A phenylalanine sits on a helix of the ribonuclease P protein component from Saccharospirillaceae, with hydrophobic strand residues beside it and charged side chains nearby. That patch is the target for the nanobody followed here. Every structure and outcome below comes from a structural model, so treat them as plausible predictions that no experiment has checked.

Target sequence: MQKPFGFRRDLRLLSPAQFRTVFDQVDVKAPAEHCLLLARHNSENRPRLGFILSKKNVRLAVQRNRIKRYAREYLRLHQQELPPLDIIFMGRKGLGSLSDAELHRLVRKQFEKLSRRARS

Starting nanobody: DVQLVESGGGLVQAGGSLRLSCAASGFDFDSIRMYWGRQAPGKGREWVSDILVAFGAPYYASSVKGRFTISRDNAKNTLYLQMNNLKPEDTALYYCVKFIFGYDGNSIKVWGQGTQVTVSS

Co-folded model of the target and the binder:
Amino acid sequence: MQKPFGFRRDLRLLSPAQFRTVFDQVDVKAPAEHCLLLARHNSENRPRLGFILSKKNVRLAVQRNRIKRYAREYLRLHQQELPPLDIIFMGRKGLGSLSDAELHRLVRKQFEKLSRRARS
Amino acid sequence: DVQLVESGGGLVQAGGSLRLSCAASGFDFDSIRMYWGRQAPGKGREWVSDILVAFGAPYYASSVKGRFTISRDNAKNTLYLQMNNLKPEDTALYYCVKFIFGYDGNSIKVWGQGTQVTVSS
Repeated sequence: MQKPFGFRRDLRLLSPAQFRTVFDQVDVKAPAEHCLLLARHNSENRPRLGFILSKKNVRLAVQRNRIKRYAREYLRLHQQELPPLDIIFMGRKGLGSLSDAELHRLVRKQFEKLSRRARS
Repeated sequence: DVQLVESGGGLVQAGGSLRLSCAASGFDFDSIRMYWGRQAPGKGREWVSDILVAFGAPYYASSVKGRFTISRDNAKNTLYLQMNNLKPEDTALYYCVKFIFGYDGNSIKVWGQGTQVTVSS
């Protein structure tokens, strides 16, 4: 299997049209105090991940980038365990203040919840 | 709770312009999508234009593309619709809608009461 630049881009939601498609029909939800995951089944053979991390909820760019790294790394490592979903990761207040350990646990917990709810 | 109040409607000649405003007040959670709809006399509601808040990315119904422009002033928590080259077919009650997700993840739509636009030939 080749793993070029397209593999990494293939796991992302990038365009407003892709986000609009998810918002138009949310199939699966995973709410939490500091984030909300929304997902729609796609016709790709892989999950895709996009972010809505507002400055209102996550003020610093370094915080927003850290959150993206944790969620993207989870997806990269566990993509075979996830159904083919287009996933929007939405930040809520307090997310940027989580420790590394707390953020890691939250990301794992929320993706696992999303996966369970997608299979039911 | 969020309340939406539209303004800027009125009577205008065909070919003219109006700028509608939608002011949000009250406690404002993260909005995802804001849009303008309209309802002409005796007709159903029609989606006109929306904006995905995170991107500032506008999208338009084909009937208004090139004539209408949606925008947002985040500091004033206000959505705008600039309407140029108005036609009699644009006569309608124009209303704004805010689309948000609640704490449980369910979608919530908040509606304004609308502002009347009347375009004379």

That phenylalanine is the target's F23, and at the start the binder's I32, L52 and F101 gather around it, one from each CDR loop. The binder's D30, R33 and D50 form salt bridges with the target's K56, D24 and R20, respectively.

The first candidate swaps G to N at position 56, a CDR2 site with no lasting target contact. It ranks better and becomes the running best. N56 makes no steady contact either, but binder F55 now reaches target S15, and binder D30 and A57 gain hydrogen bonds to target S54 and R20. Replacing flexible glycine may steady the loop.

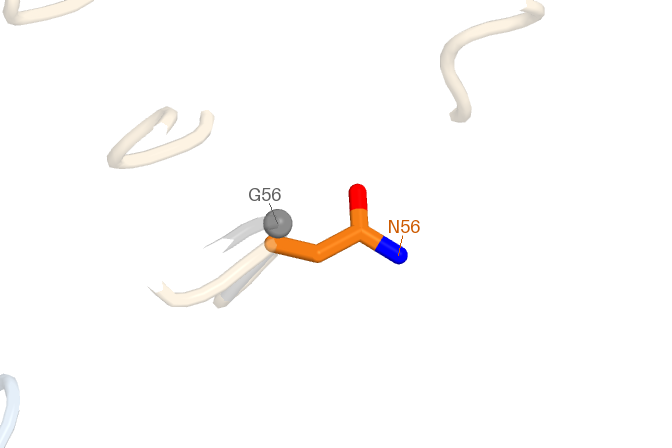
G to N at position 56, with the old side chain gray and the new one orange; target residues, blue in close-ups, are too distant to appear. Throughout, dashed lines are the polar contacts of just the one model drawn; some don't hold up in repeat predictions, and the text doesn't count them.

Next come R to N at position 33 in CDR1 and I to Q at position 51 in CDR2. R33 pairs with target D24 while lying near the like-charged R20, which I51 only grazes. The candidate ranks far worse, and the model cannot place it reliably. Losing the salt bridge could be responsible, as could making a probably inward-facing residue polar.

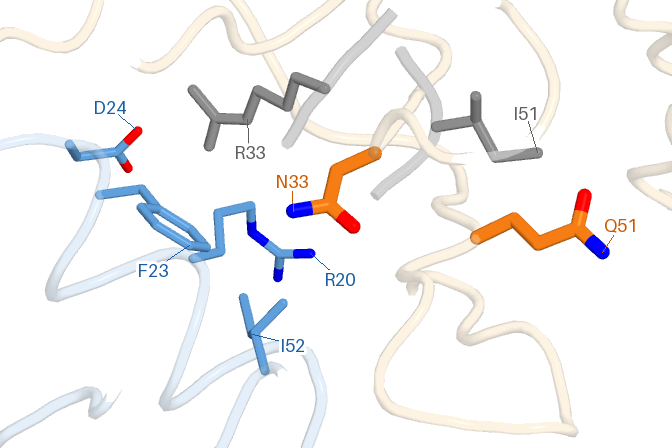
R to N at position 33 and I to Q at position 51, with target R20, F23, D24 and I52.

Another candidate combines Y to E at position 59 in CDR2 with G to D at position 102 in CDR3. Y59 rests against target R20, and G102 has a backbone hydrogen bond to target R92. The result is a predicted gain, and both swaps are kept. E59 adds a salt bridge to R20, D102 preserves the backbone bond, and binder Y103 picks up contacts with target E33. Acids plausibly suit these arginines, though neither swap can be credited alone.

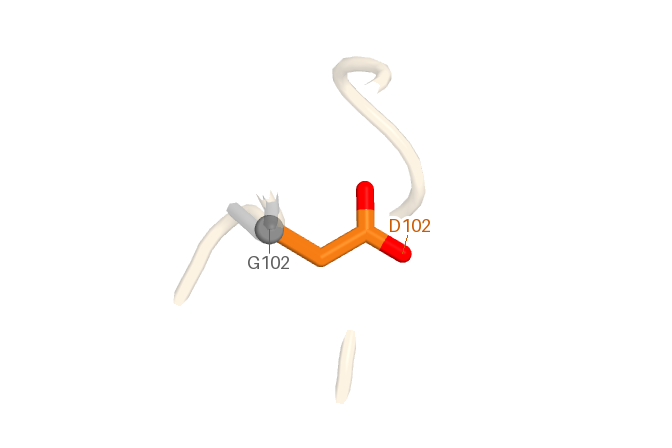
G to D at position 102, with no target residue near enough to draw.

Now take I to Y at position 32 and Y to R at position 103. I32 touches target F23 and M90, while Y103 lies against target A32 and E33 and hydrogen-bonds to E33 and R92. This pair is predicted to bind more tightly and joins the running best. Y32 keeps only F23, R103 keeps only the backbone bond to R92, and binder F101 loses target V26. The contacts do not explain the gain.

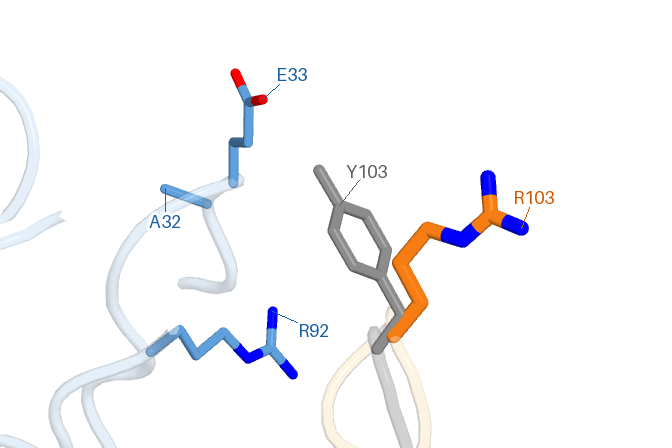
Y to R at position 103, beside target A32, E33 and R92.

D to T at position 28 in CDR1 arrives with E to Y at position 59. D28 has no stable partner, and E59 now leans on target R20 without the salt bridge. A large predicted loss follows, with no dependable binding pose. Removing two acids may weaken attraction to this basic site.

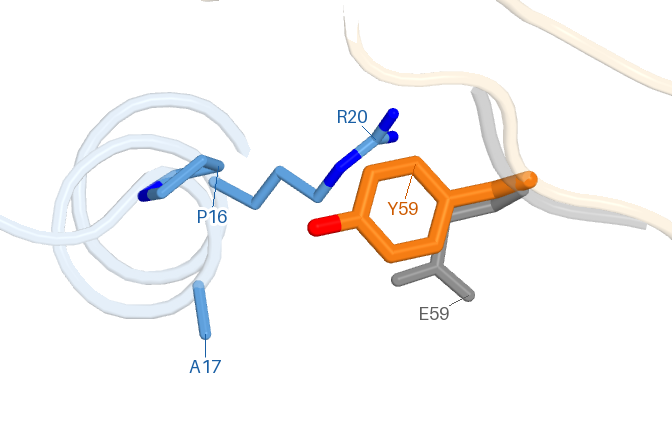
E to Y at position 59, overlaid on the earlier pose, with target P16, A17 and R20.

The same swap, E to Y at position 59, is then paired with Y to I at position 32. The outgoing residues touch target R20 and F23, respectively. This candidate ranks worse. Both contacts survive and I32 regains target M90, but binder D30 loses its salt bridge to target K56, which may outweigh the added packing.

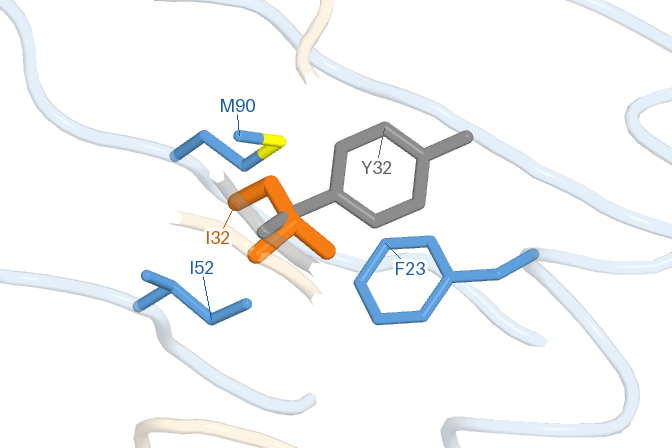
Y to I at position 32, among target F23, I52 and M90.

In CDR3, D to R at position 104 reverses the charge of a residue that just brushes target K29 and P31. Predicted binding is far weaker, and no trustworthy pose emerges. Repulsion from K29 is a reasonable guess.

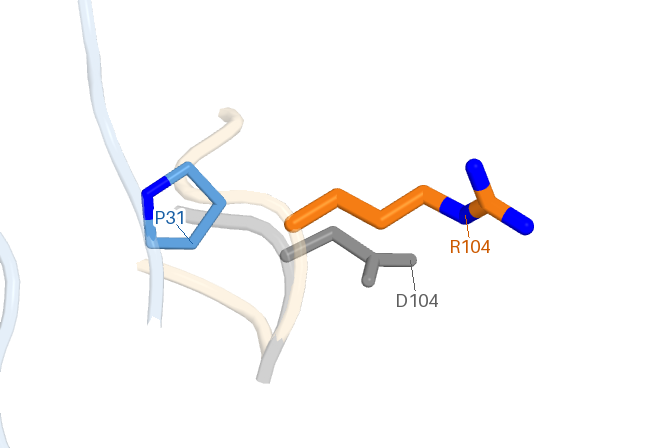
D to R at position 104, near target P31.

D to K at position 104 replaces the same lightly touching aspartate. It too ranks far worse and cannot be placed with confidence. Two different bases giving the same result suggest that charge matters here, although aspartate might also support the loop's shape.

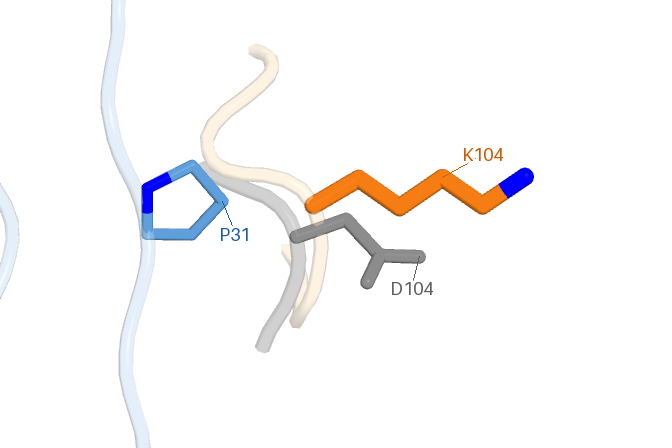
D to K at position 104, near target P31.

The next candidate makes two swaps, Y to I at position 32 and F to Y at position 101. Both old rings touch target F23, and F101 also nestles against target L36, L38 and M90. It is predicted to bind worse. I32 reaches M90 while Y101 loses it, and binder D28 and D30 gain hydrogen bonds to target K56 and S54. The new hydroxyl may be unwelcome in such a greasy patch.

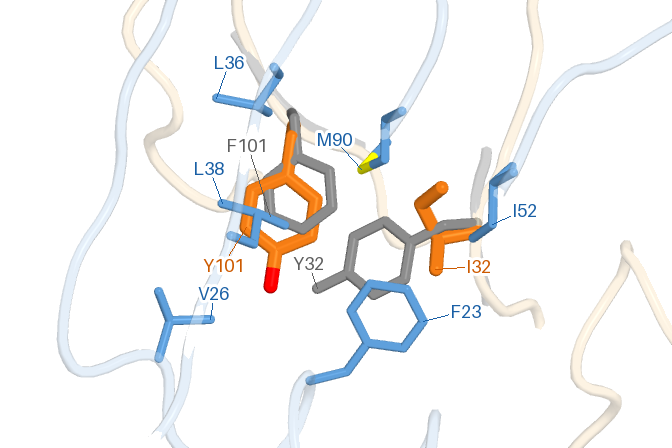
F to Y at position 101 and Y to I at position 32, with target F23, L36, L38 and M90.

F to Y at position 101, in that hydrophobic patch, also appears alongside D to T at position 28, which has no steady contact. The outcome is a predicted loss. Here Y101 keeps the packing F101 had, and T28 skims target K56. The cost of burying a hydroxyl would fit both tyrosine candidates, but neither isolates it.

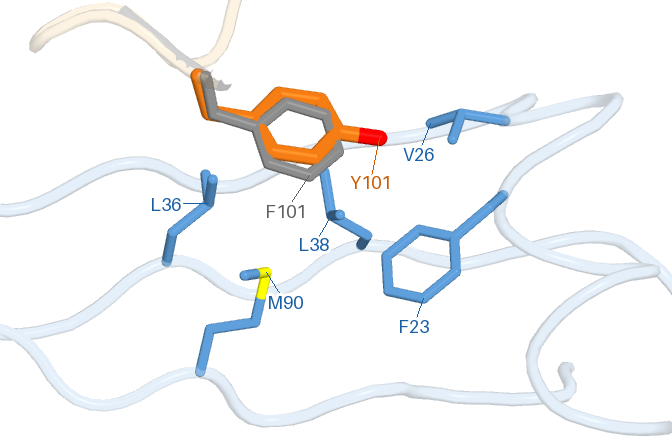
F to Y at position 101, against target F23, V26, L36, L38 and M90.

Then D to T at position 28 is combined with R to Y at position 103. Of the old residues, only R103 holds the target, through its backbone bond to R92. The combination ranks far worse and yields no reliable pose. Tyrosine made that same bond earlier, so the contacts offer no clear explanation.

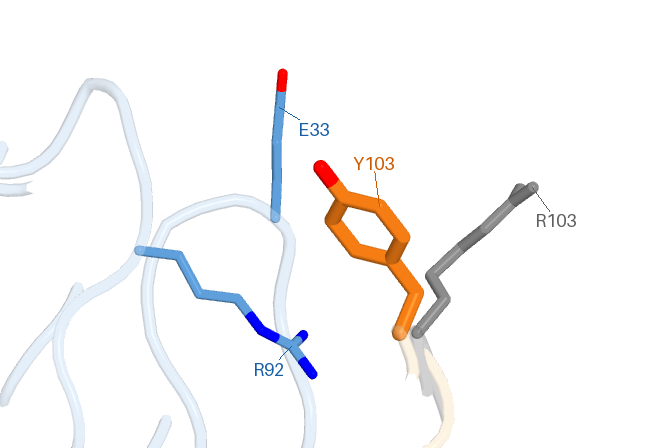
R to Y at position 103, with target E33 and R92.

D to Q at position 50 and N to E at position 106 alter two polar contacts, a salt bridge to target R20 and a hydrogen bond to target K29. This candidate is predicted to bind far more weakly. Its placement is uncertain, but neutral glutamine cannot replace the salt bridge, and glutamate may be too long for the K29 contact.

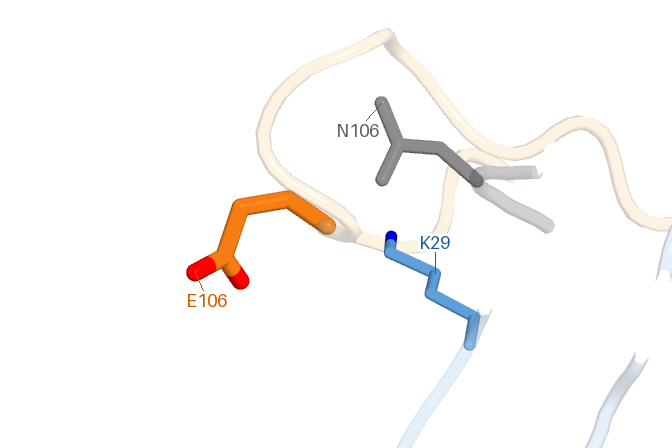
N to E at position 106, overlaid on the earlier pose, with target K29.

D to E at position 102 lengthens a residue that has a backbone bond to target R92. The predicted loss is large, and the model settles on no convincing complex. Since glycine and aspartate are both accommodated and the charge is unchanged, size or loop geometry is the likelier cause.

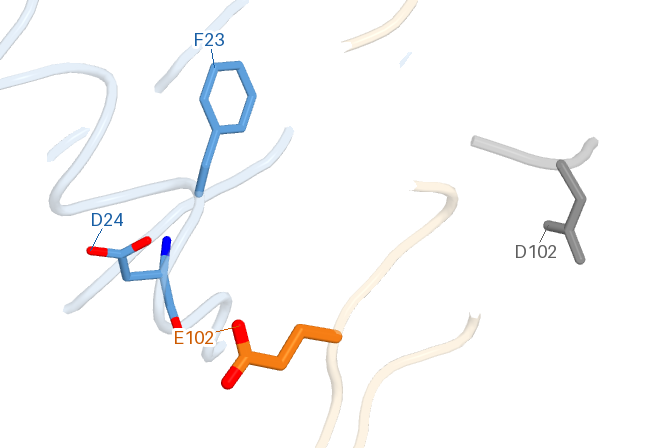
D to E at position 102, overlaid on the earlier pose, with target F23 and D24.

Further along CDR3, D to L at position 104 accompanies N to S at position 106. D104 lies at the fringe of target K29 and P31, and N106 hydrogen-bonds to K29. The pair ranks far worse, leaving the pose unresolved. Together the swaps may deprive that lysine of polar partners.

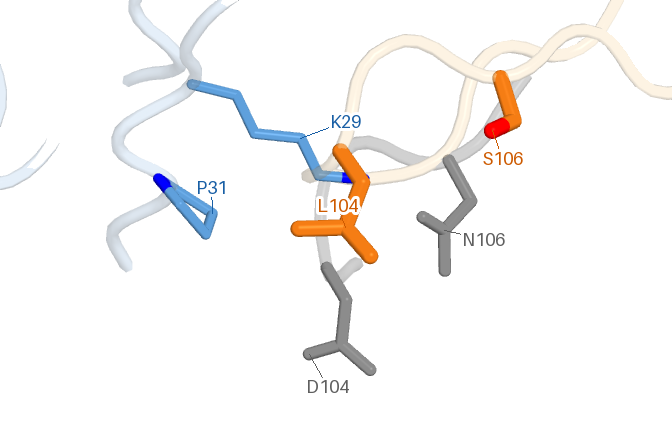
D to L at position 104 and N to S at position 106, overlaid on the earlier pose, with target K29 and P31.

R to E at position 33 and E to Y at position 59 replace the binder's partners for target D24 and R20. Binding is predicted to be far worse. The nanobody shifts, putting its E33 against target F23 and its Y59 against target P16. Binder Y32 leaves F23, and binder D28 takes over target K56 from D30. Both candidates that replace R33 remove the positive partner of D24, and an acid here may also repel it.

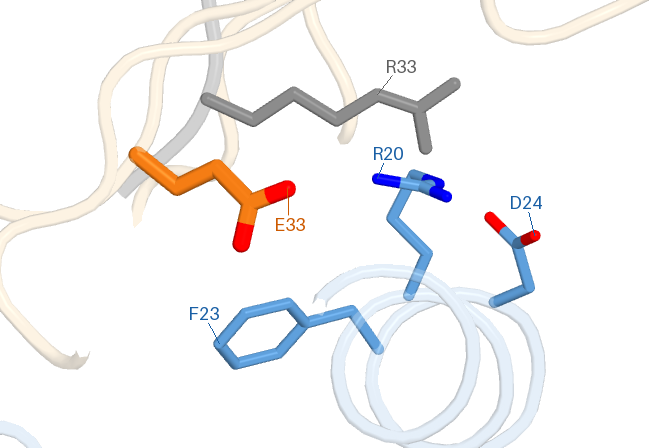
R to E at position 33, with target R20, F23 and D24.

The best design overall is the fourth candidate, carrying Y32, N56, E59, D102 and R103. It ranks far better than the start, and its interface is predicted with confidence.

Final nanobody: DVQLVESGGGLVQAGGSLRLSCAASGFDFDSYRMYWGRQAPGKGREWVSDILVAFNAPEYASSVKGRFTISRDNAKNTLYLQMNNLKPEDTALYYCVKFIFDRDGNSIKVWGQGTQVTVSS

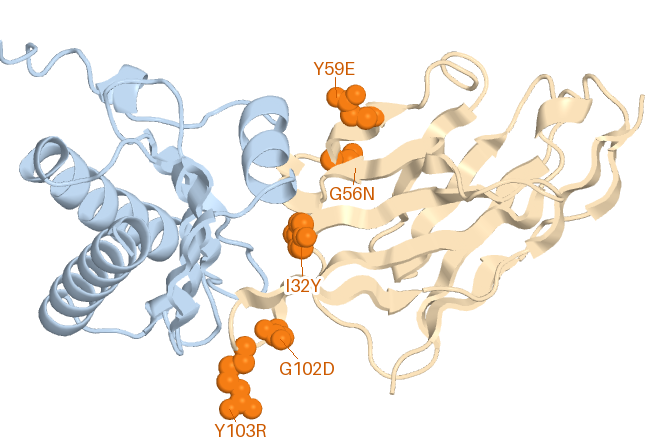
The whole final complex, with the target pale blue, the binder pale orange and side chains that differ from the start as orange spheres.

The predictions favor a hydrophobic center ringed by matched charges. In the center, binder Y32, L52 and F101 surround target F23, F101 extends over target L36, L38 and M90, and binder F55 covers target P16 and F19. Around it, the binder does best with acids at 30 and 50 for target K56 and R20, arginine at 33 for target D24, and asparagine at 106 for target K29. Asparagine is preferred to glycine at binder position 56, while the gains with Y32, E59, D102 and R103 come only from paired swaps.

The clearest things to avoid in the binder are a positive charge at 104 and the longer glutamate at 102. Paired swaps also argue, less directly, against adding a hydroxyl at 101 or giving up D28, R33, D50 or N106.